# Fitting a minibinder to a hemerythrin-like protein

How does a binder cover a greasy surface that is threaded with charges? This site on a hemerythrin-like domain-containing protein from Sinorhizobium mixes leucines, valines and phenylalanines with glutamates and arginines. A partner has to shield the first group from water while leaving the second paired or wet.

The target sequence is: MVGDLLFRRLCDRYPEHSRKLRELARLEASVGGLMEAVLERHRAEAEPTERVEALTHQLFDDLGDADWDAFLVRLRDVVVPFVERFERLHDESPAEDRSALRILRDHERALLRFLNAEIQREDGLRQIEVVLAELTEVRPTGRQG

The 63-residue starting minibinder is: MSAEERLVKILRLYVAGNPEFRAYLIFKYPGKSVEELIKVESDDEFAELLQEIYDEVVEEVES

Every structure and outcome here comes from computer prediction, with nothing measured in a lab. Each mutant is made from, and compared with, the best design so far, called the template. Replacements are always in the binder, and the target's residues are marked as such.

1. Which way does binding move with R12V and E41Q? Predicted binding deteriorates sharply. In the template, R12 lies against target L39, hydrogen-bonds to the backbone of target E45 and forms a salt bridge with target E47, while E41 only grazes target R85. The mutant cannot be placed reliably. Losing the long arginine is the likelier cause, though the two replacements are not separated.

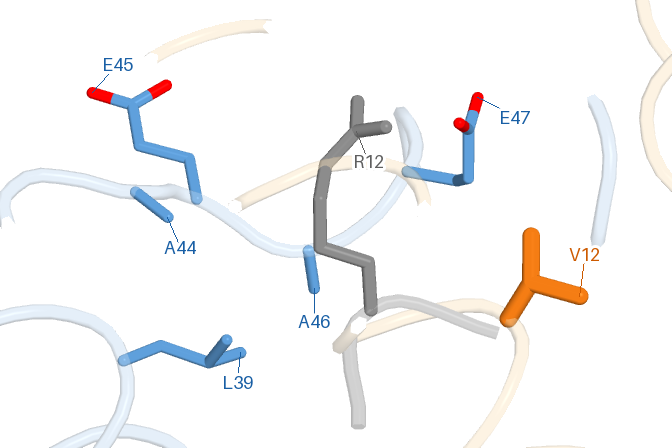
R12V, overlaid on the template's pose near target L39, E45 and E47, with the old side chain gray, the new one orange and target residues blue. These views use one predicted model apiece and draw its polar contacts as dashes; the discussion ignores those that don't recur across predictions.

2. Do Y14H and F46E leave the target held more firmly? No, much less firmly in the prediction, with no dependable binding arrangement. Y14 hydrogen-bonds to target E28 and H107 and touches target F86 and L104, while F46 rests on target F82 and R85. Shrinking one ring and trading the other for a charge probably strips away nonpolar packing.

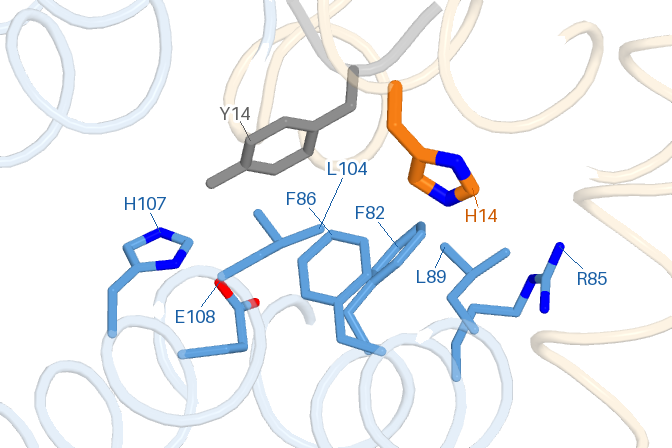
Y14H among target F86, L104 and H107.

3. Does the mutant with F46Y and E62D bind more tightly? No, it is predicted to bind less tightly, and its position is uncertain. Tyrosine adds a hydroxyl beside target F82 and R85, and aspartate shortens the side chain that pairs with target R51. Either conservative change could be responsible.

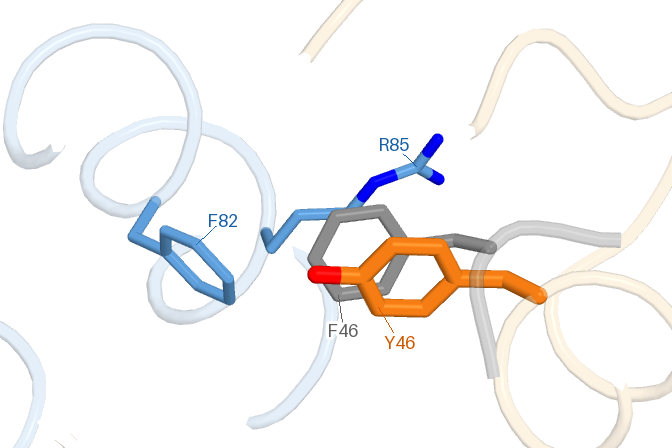
F46Y beside target F82 and R85.

4. Do R12K and R22K make a better or a worse binder? Neither, as modelled binding stays comparable. K12 still touches target L39 but gives up arginine's polar bonds. K22 keeps its contacts with target V78, F82 and E108, losing the salt bridge to target E28. Those lost bonds seem dispensable when long, positive side chains remain. The template is unchanged.

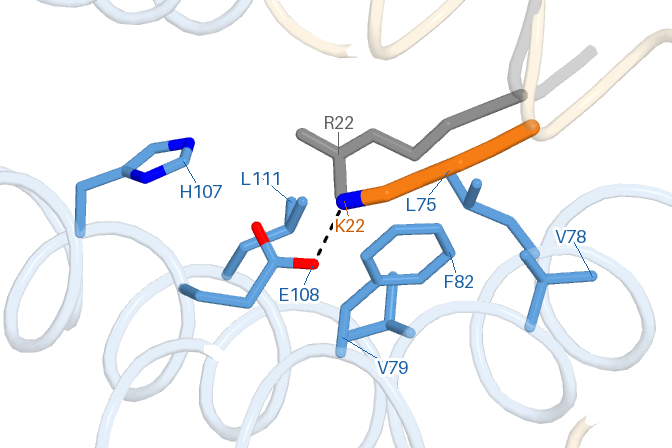
R22K near target V78, F82 and E108.

5. Is complex formation favored or disfavored by L11F and V15E? It is computed to be strongly disfavored, and no trustworthy pose emerges. L11 and V15 together cover target M35 and L39. A bulky ring may crowd that patch, and glutamate would bring a negative charge onto it, next to target E36.

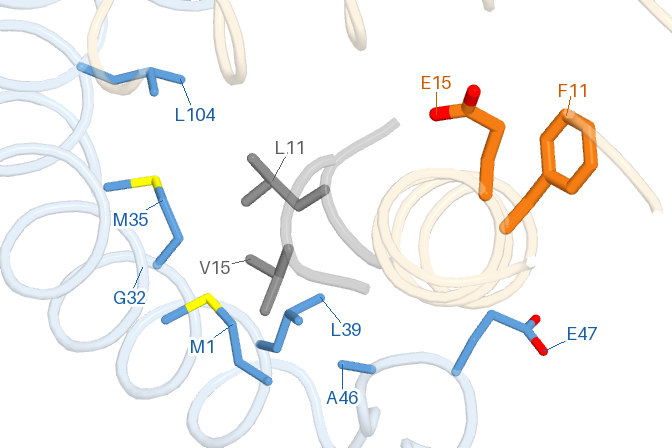
L11F and V15E, overlaid on the template's pose near target M35, L39 and A46.

6. Tighter or looser binding after P30E and F46E? Looser, the prediction says, without settling on a pose. P30 has no consistent target contact, so suspicion falls on removing the F46 ring from target F82. Both mutants containing F46E lose ground, although neither tests it alone.

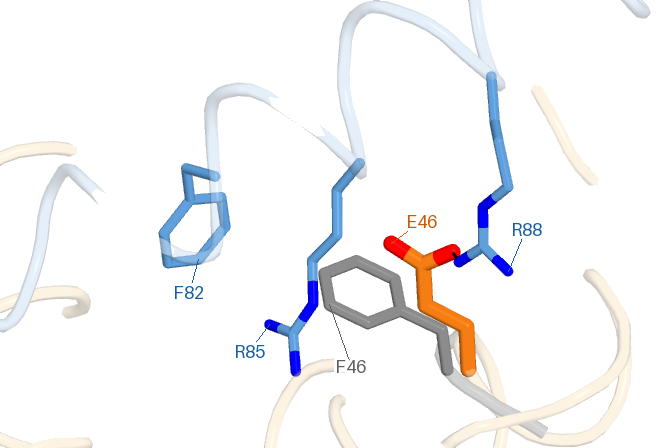
F46E near target F82, R85 and R88.

7. In which direction do I26A and D43L shift binding? Predicted binding improves greatly. D43 forms salt bridges with target R85 and R88 but sits near the like charge of target E92. L43 instead packs against target R88, L89 and E92, plausibly relieving repulsion while covering nonpolar surface. Meanwhile A26 keeps target R74 and lets go of target L75 and V78. The credit cannot be divided, and both replacements enter the template.

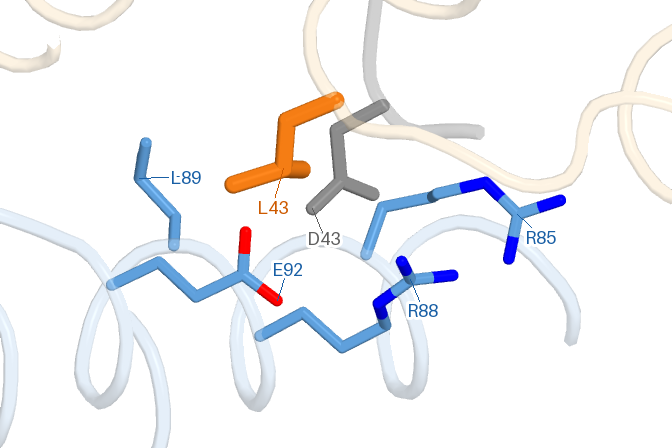
D43L among target R85, R88, L89 and E92.

8. Is the target gripped more firmly with A26L and P30A? No, about as firmly in the model, so neither is kept. L26 reaches target V78, but neighboring L25 loses that contact, which may make for an even trade. Position 30 merely brushes target R74 either way.

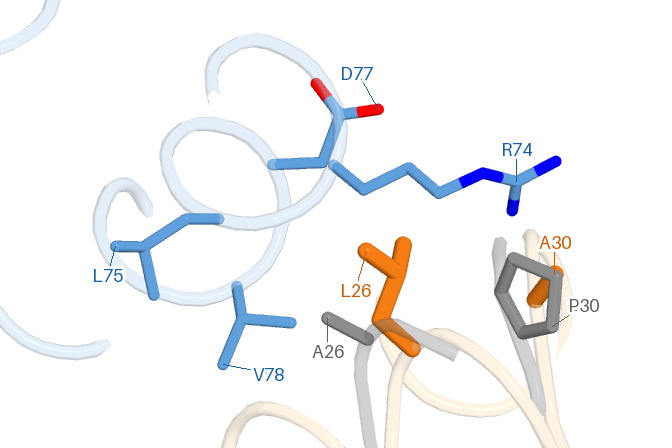
A26L and P30A near target R74 and V78.

9. Do Y14L and L50K tighten binding? No, it is expected to be far less tight, and the mutant has no reliable placement. Leucine cannot make the hydrogen bonds of Y14 and may cover target F86 and L104 less well. L50 hardly meets target F82, but lysine there could put a charge in greasy surroundings.

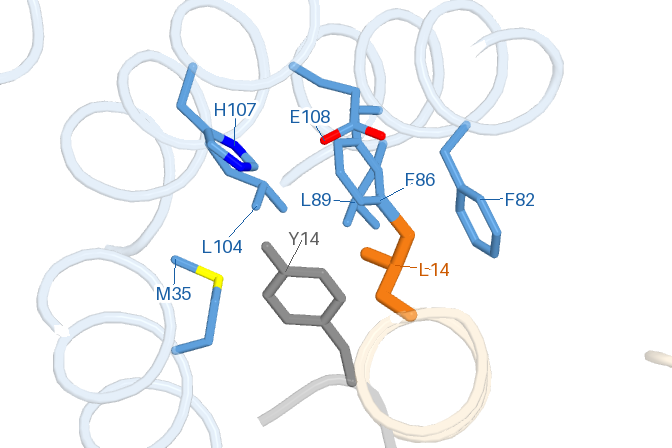
Y14L among target F86, L104 and H107.

10. Is the binder better or worse for Y14R and A16N? It is predicted to be comparable, and the template stays. R14 leaves tyrosine's partners to form a salt bridge with target E36 and a hydrogen bond to the backbone of target E47. Position 16 moves from target E47 to target M35 and L104. This stretch seems to rearrange, with new contacts making up for the old.

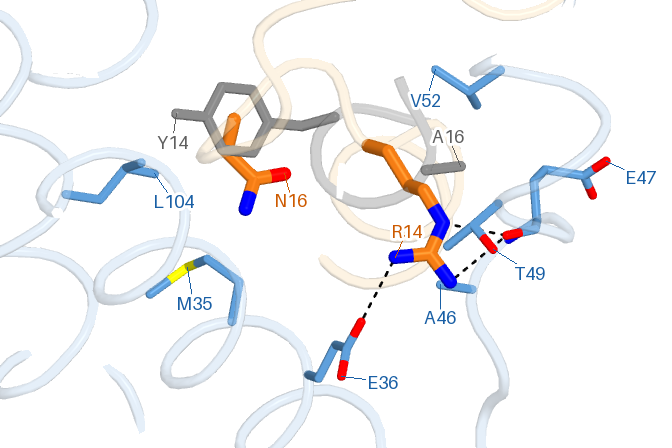
Y14R and A16N with target M35, E36, E47 and L104.

11. Do R12N and A23H favor or disfavor the complex? They heavily disfavor it in the prediction, leaving its geometry unresolved. Asparagine probably lacks the reach of R12 across target L39 and the loop from target E45 to E47. Histidine may also be too large for the spot where A23 meets target L59.

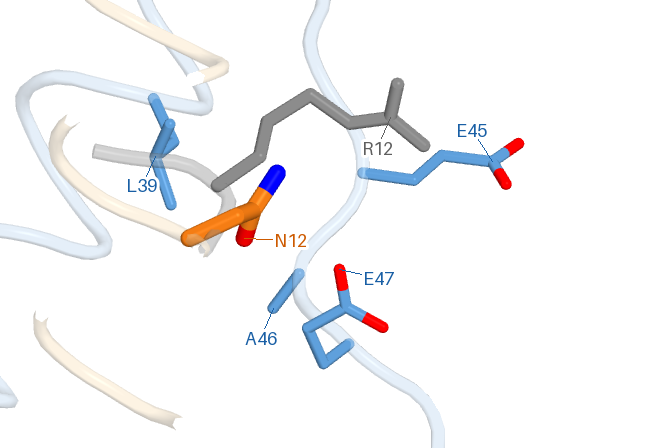
R12N near target L39, E45, A46 and E47.

12. Is binding tighter or looser with E20I and S42T? Tighter, as modelled. E20 holds a charge against nonpolar target L6 and V52, whereas I20 nestles among target G3, V52, E53 and L55. Position 42 only skims target R88 before and after. Isoleucine's better match is therefore the likelier explanation, though it is not isolated. Both replacements join the template.

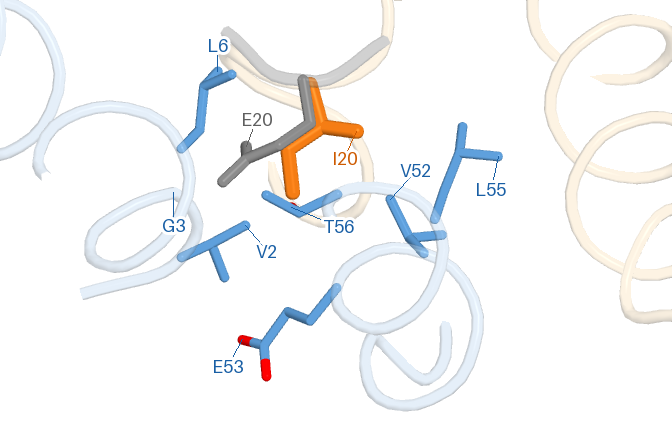
E20I near target G3, L6, V52, E53 and L55.

13. How does binding respond to A23E and E41A? It deteriorates steeply in the prediction, and no convincing pose remains. A23 now sits against target L6, where glutamate's size and charge probably fit poorly, echoing the mutant with histidine there. E41 bonds to target R88 through its own backbone, which alanine could in principle still do.

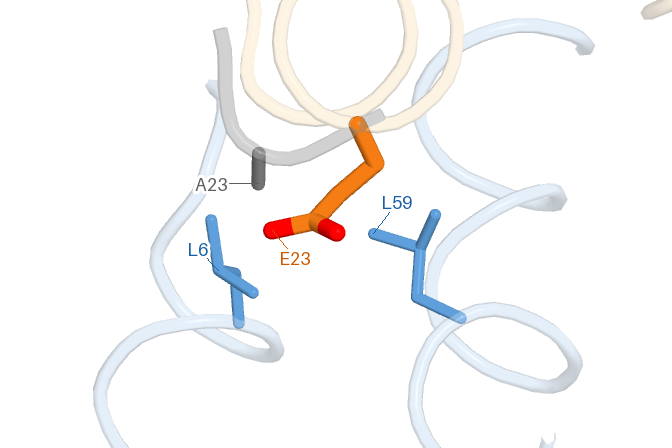
A23E, overlaid on the template's pose beside target L6 and L59.

14. Would L7Q and Y24L give a firmer hold on the target? No, the computed hold is less firm. Q7 retains leucine's contacts with target L89, D97 and L101 and adds hydrogen bonds to target S93 and D97. L24 keeps target L59 but loses target L55. The new bonds may not repay the cost of burying an amide, or the missing ring may matter more.

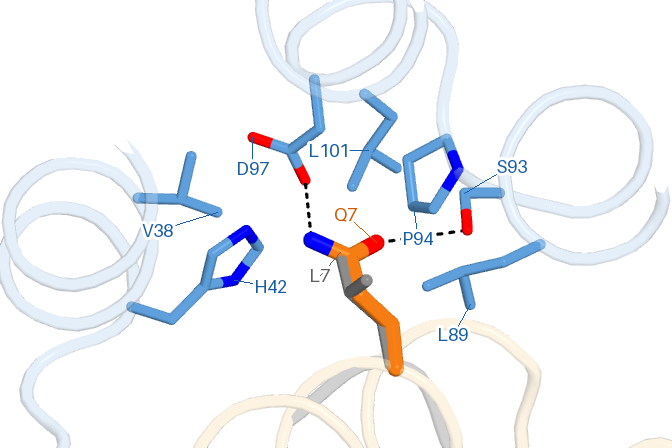
L7Q among target L89, S93, D97 and L101.

15. With L43M and V61R, does the binder attach more tightly? No, less tightly, according to the prediction. M43 keeps target R88 and L89 but exchanges target E92 for target R85, while position 61 moves from target R51 to target L55. I20 and A23 also lose contacts, so the cost may be spread across the interface.

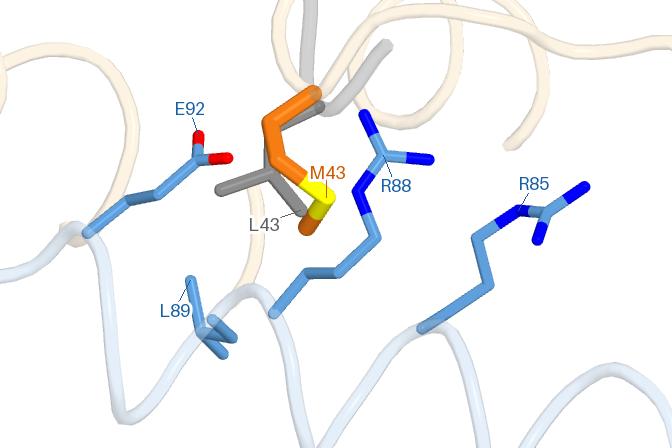
L43M among target R85, R88, L89 and E92.

16. Do L37V and I38V yield a better binder or a worse one? A worse one, as predicted. L37 lies across target V78, P81 and F82, and its backbone bonds to target R85. V37 makes no lasting contact. V38 takes over the links to target P81 and R85, apparently an incomplete substitute for leucine's reach.

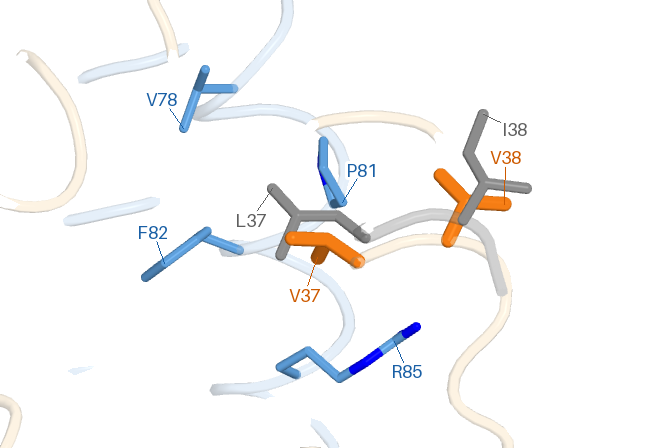
L37V and I38V near target V78, P81, F82 and R85.

17. Does the complex form more or less readily with N18F and F27R? Less readily, in the model. N18 hydrogen-bonds to target E28, and F27 sits against target L59, D62, L63 and F71. Neither new side chain finds a steady partner, so the polar bond, the aromatic packing or both may be missed.

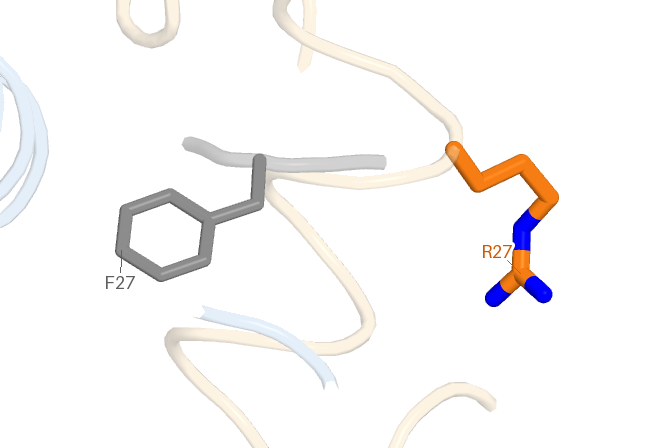
F27R, with the template overlaid on the mutant's pose and no target residue near enough to draw.

18. Do L13E and F27A tighten or loosen binding? They are predicted to loosen it greatly, leaving no credible pose. Alanine cannot fill the space of the F27 ring by target L59, L63 and F71. E13 would also put a negative charge where leucine touches target E47. Both effects could contribute.

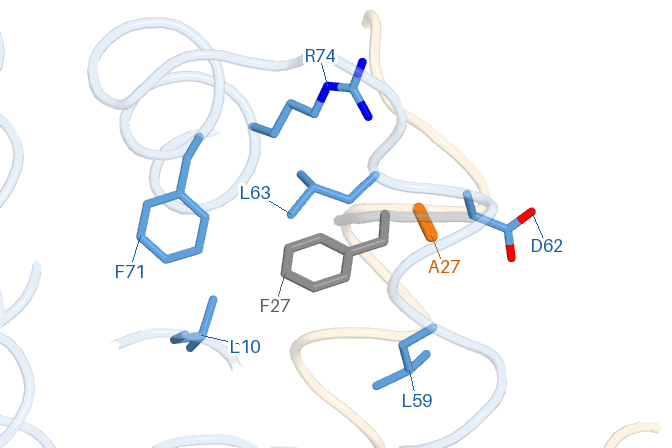
F27A, overlaid on the template's pose near target L59, D62, L63 and F71.

19. What happens to binding with V40Y and T42D? Modelled binding deteriorates. V40 touches target R85 and offers it a backbone hydrogen bond, and Y40 does neither. D42, like threonine, scarcely reaches target R88, despite their opposite charges. The larger residue at position 40 may displace this binder loop.

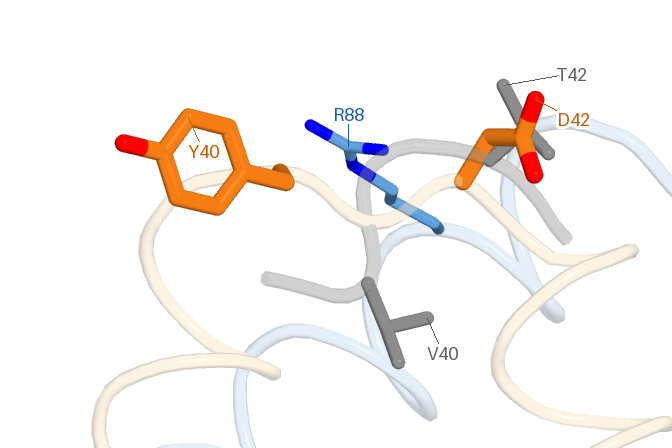
V40Y and T42D near target R88, with the template overlaid on the mutant's pose.

The best design is mutant 12, which carries E20I, I26A, S42T and D43L. It is predicted to bind far better than the starting design, and its interface is modelled with confidence.

Its sequence is: MSAEERLVKILRLYVAGNPIFRAYLAFKYPGKSVEELIKVETLDEFAELLQEIYDEVVEEVES

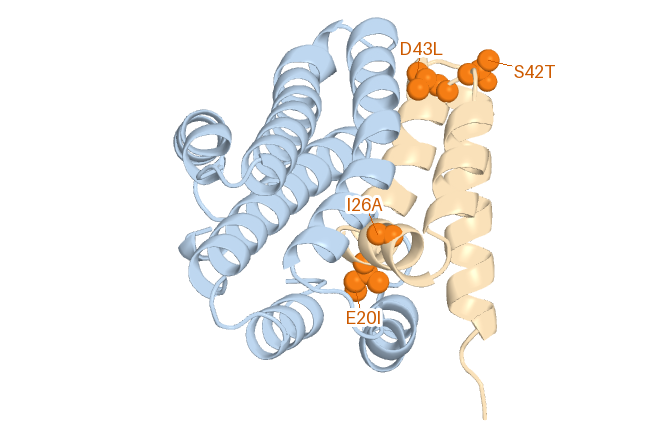
The final complex, with the target pale blue, the binder pale orange and the side chains from E20I, I26A, S42T and D43L as orange spheres.

So what does this target want? Because the replacements come in pairs, preferences at single positions are inferences. The predictions favor broad nonpolar coverage: L7 on target L89 and L101, L11 and V15 on target M35 and L39, F27 by target L63 and F71, and L37 and F46 around target F82. Both gains include swapping an acid for a branched hydrophobic residue, I20 by target V52 and L43 by target L89.

They also favor long, positive side chains at binder positions 12 and 22, where arginine or lysine serves, and a loop around V40 whose backbone can meet target R85 and R88. Position 14 suits tyrosine, though arginine is tolerated alongside N16. Position 23 seems best kept small, while position 26 accepts alanine or leucine. The changes to avoid, on these predictions, are charged or polar groups on the greasy patches and shorter side chains at positions 27 and 37. Extra hydrogen bonds alone are no promise of a gain.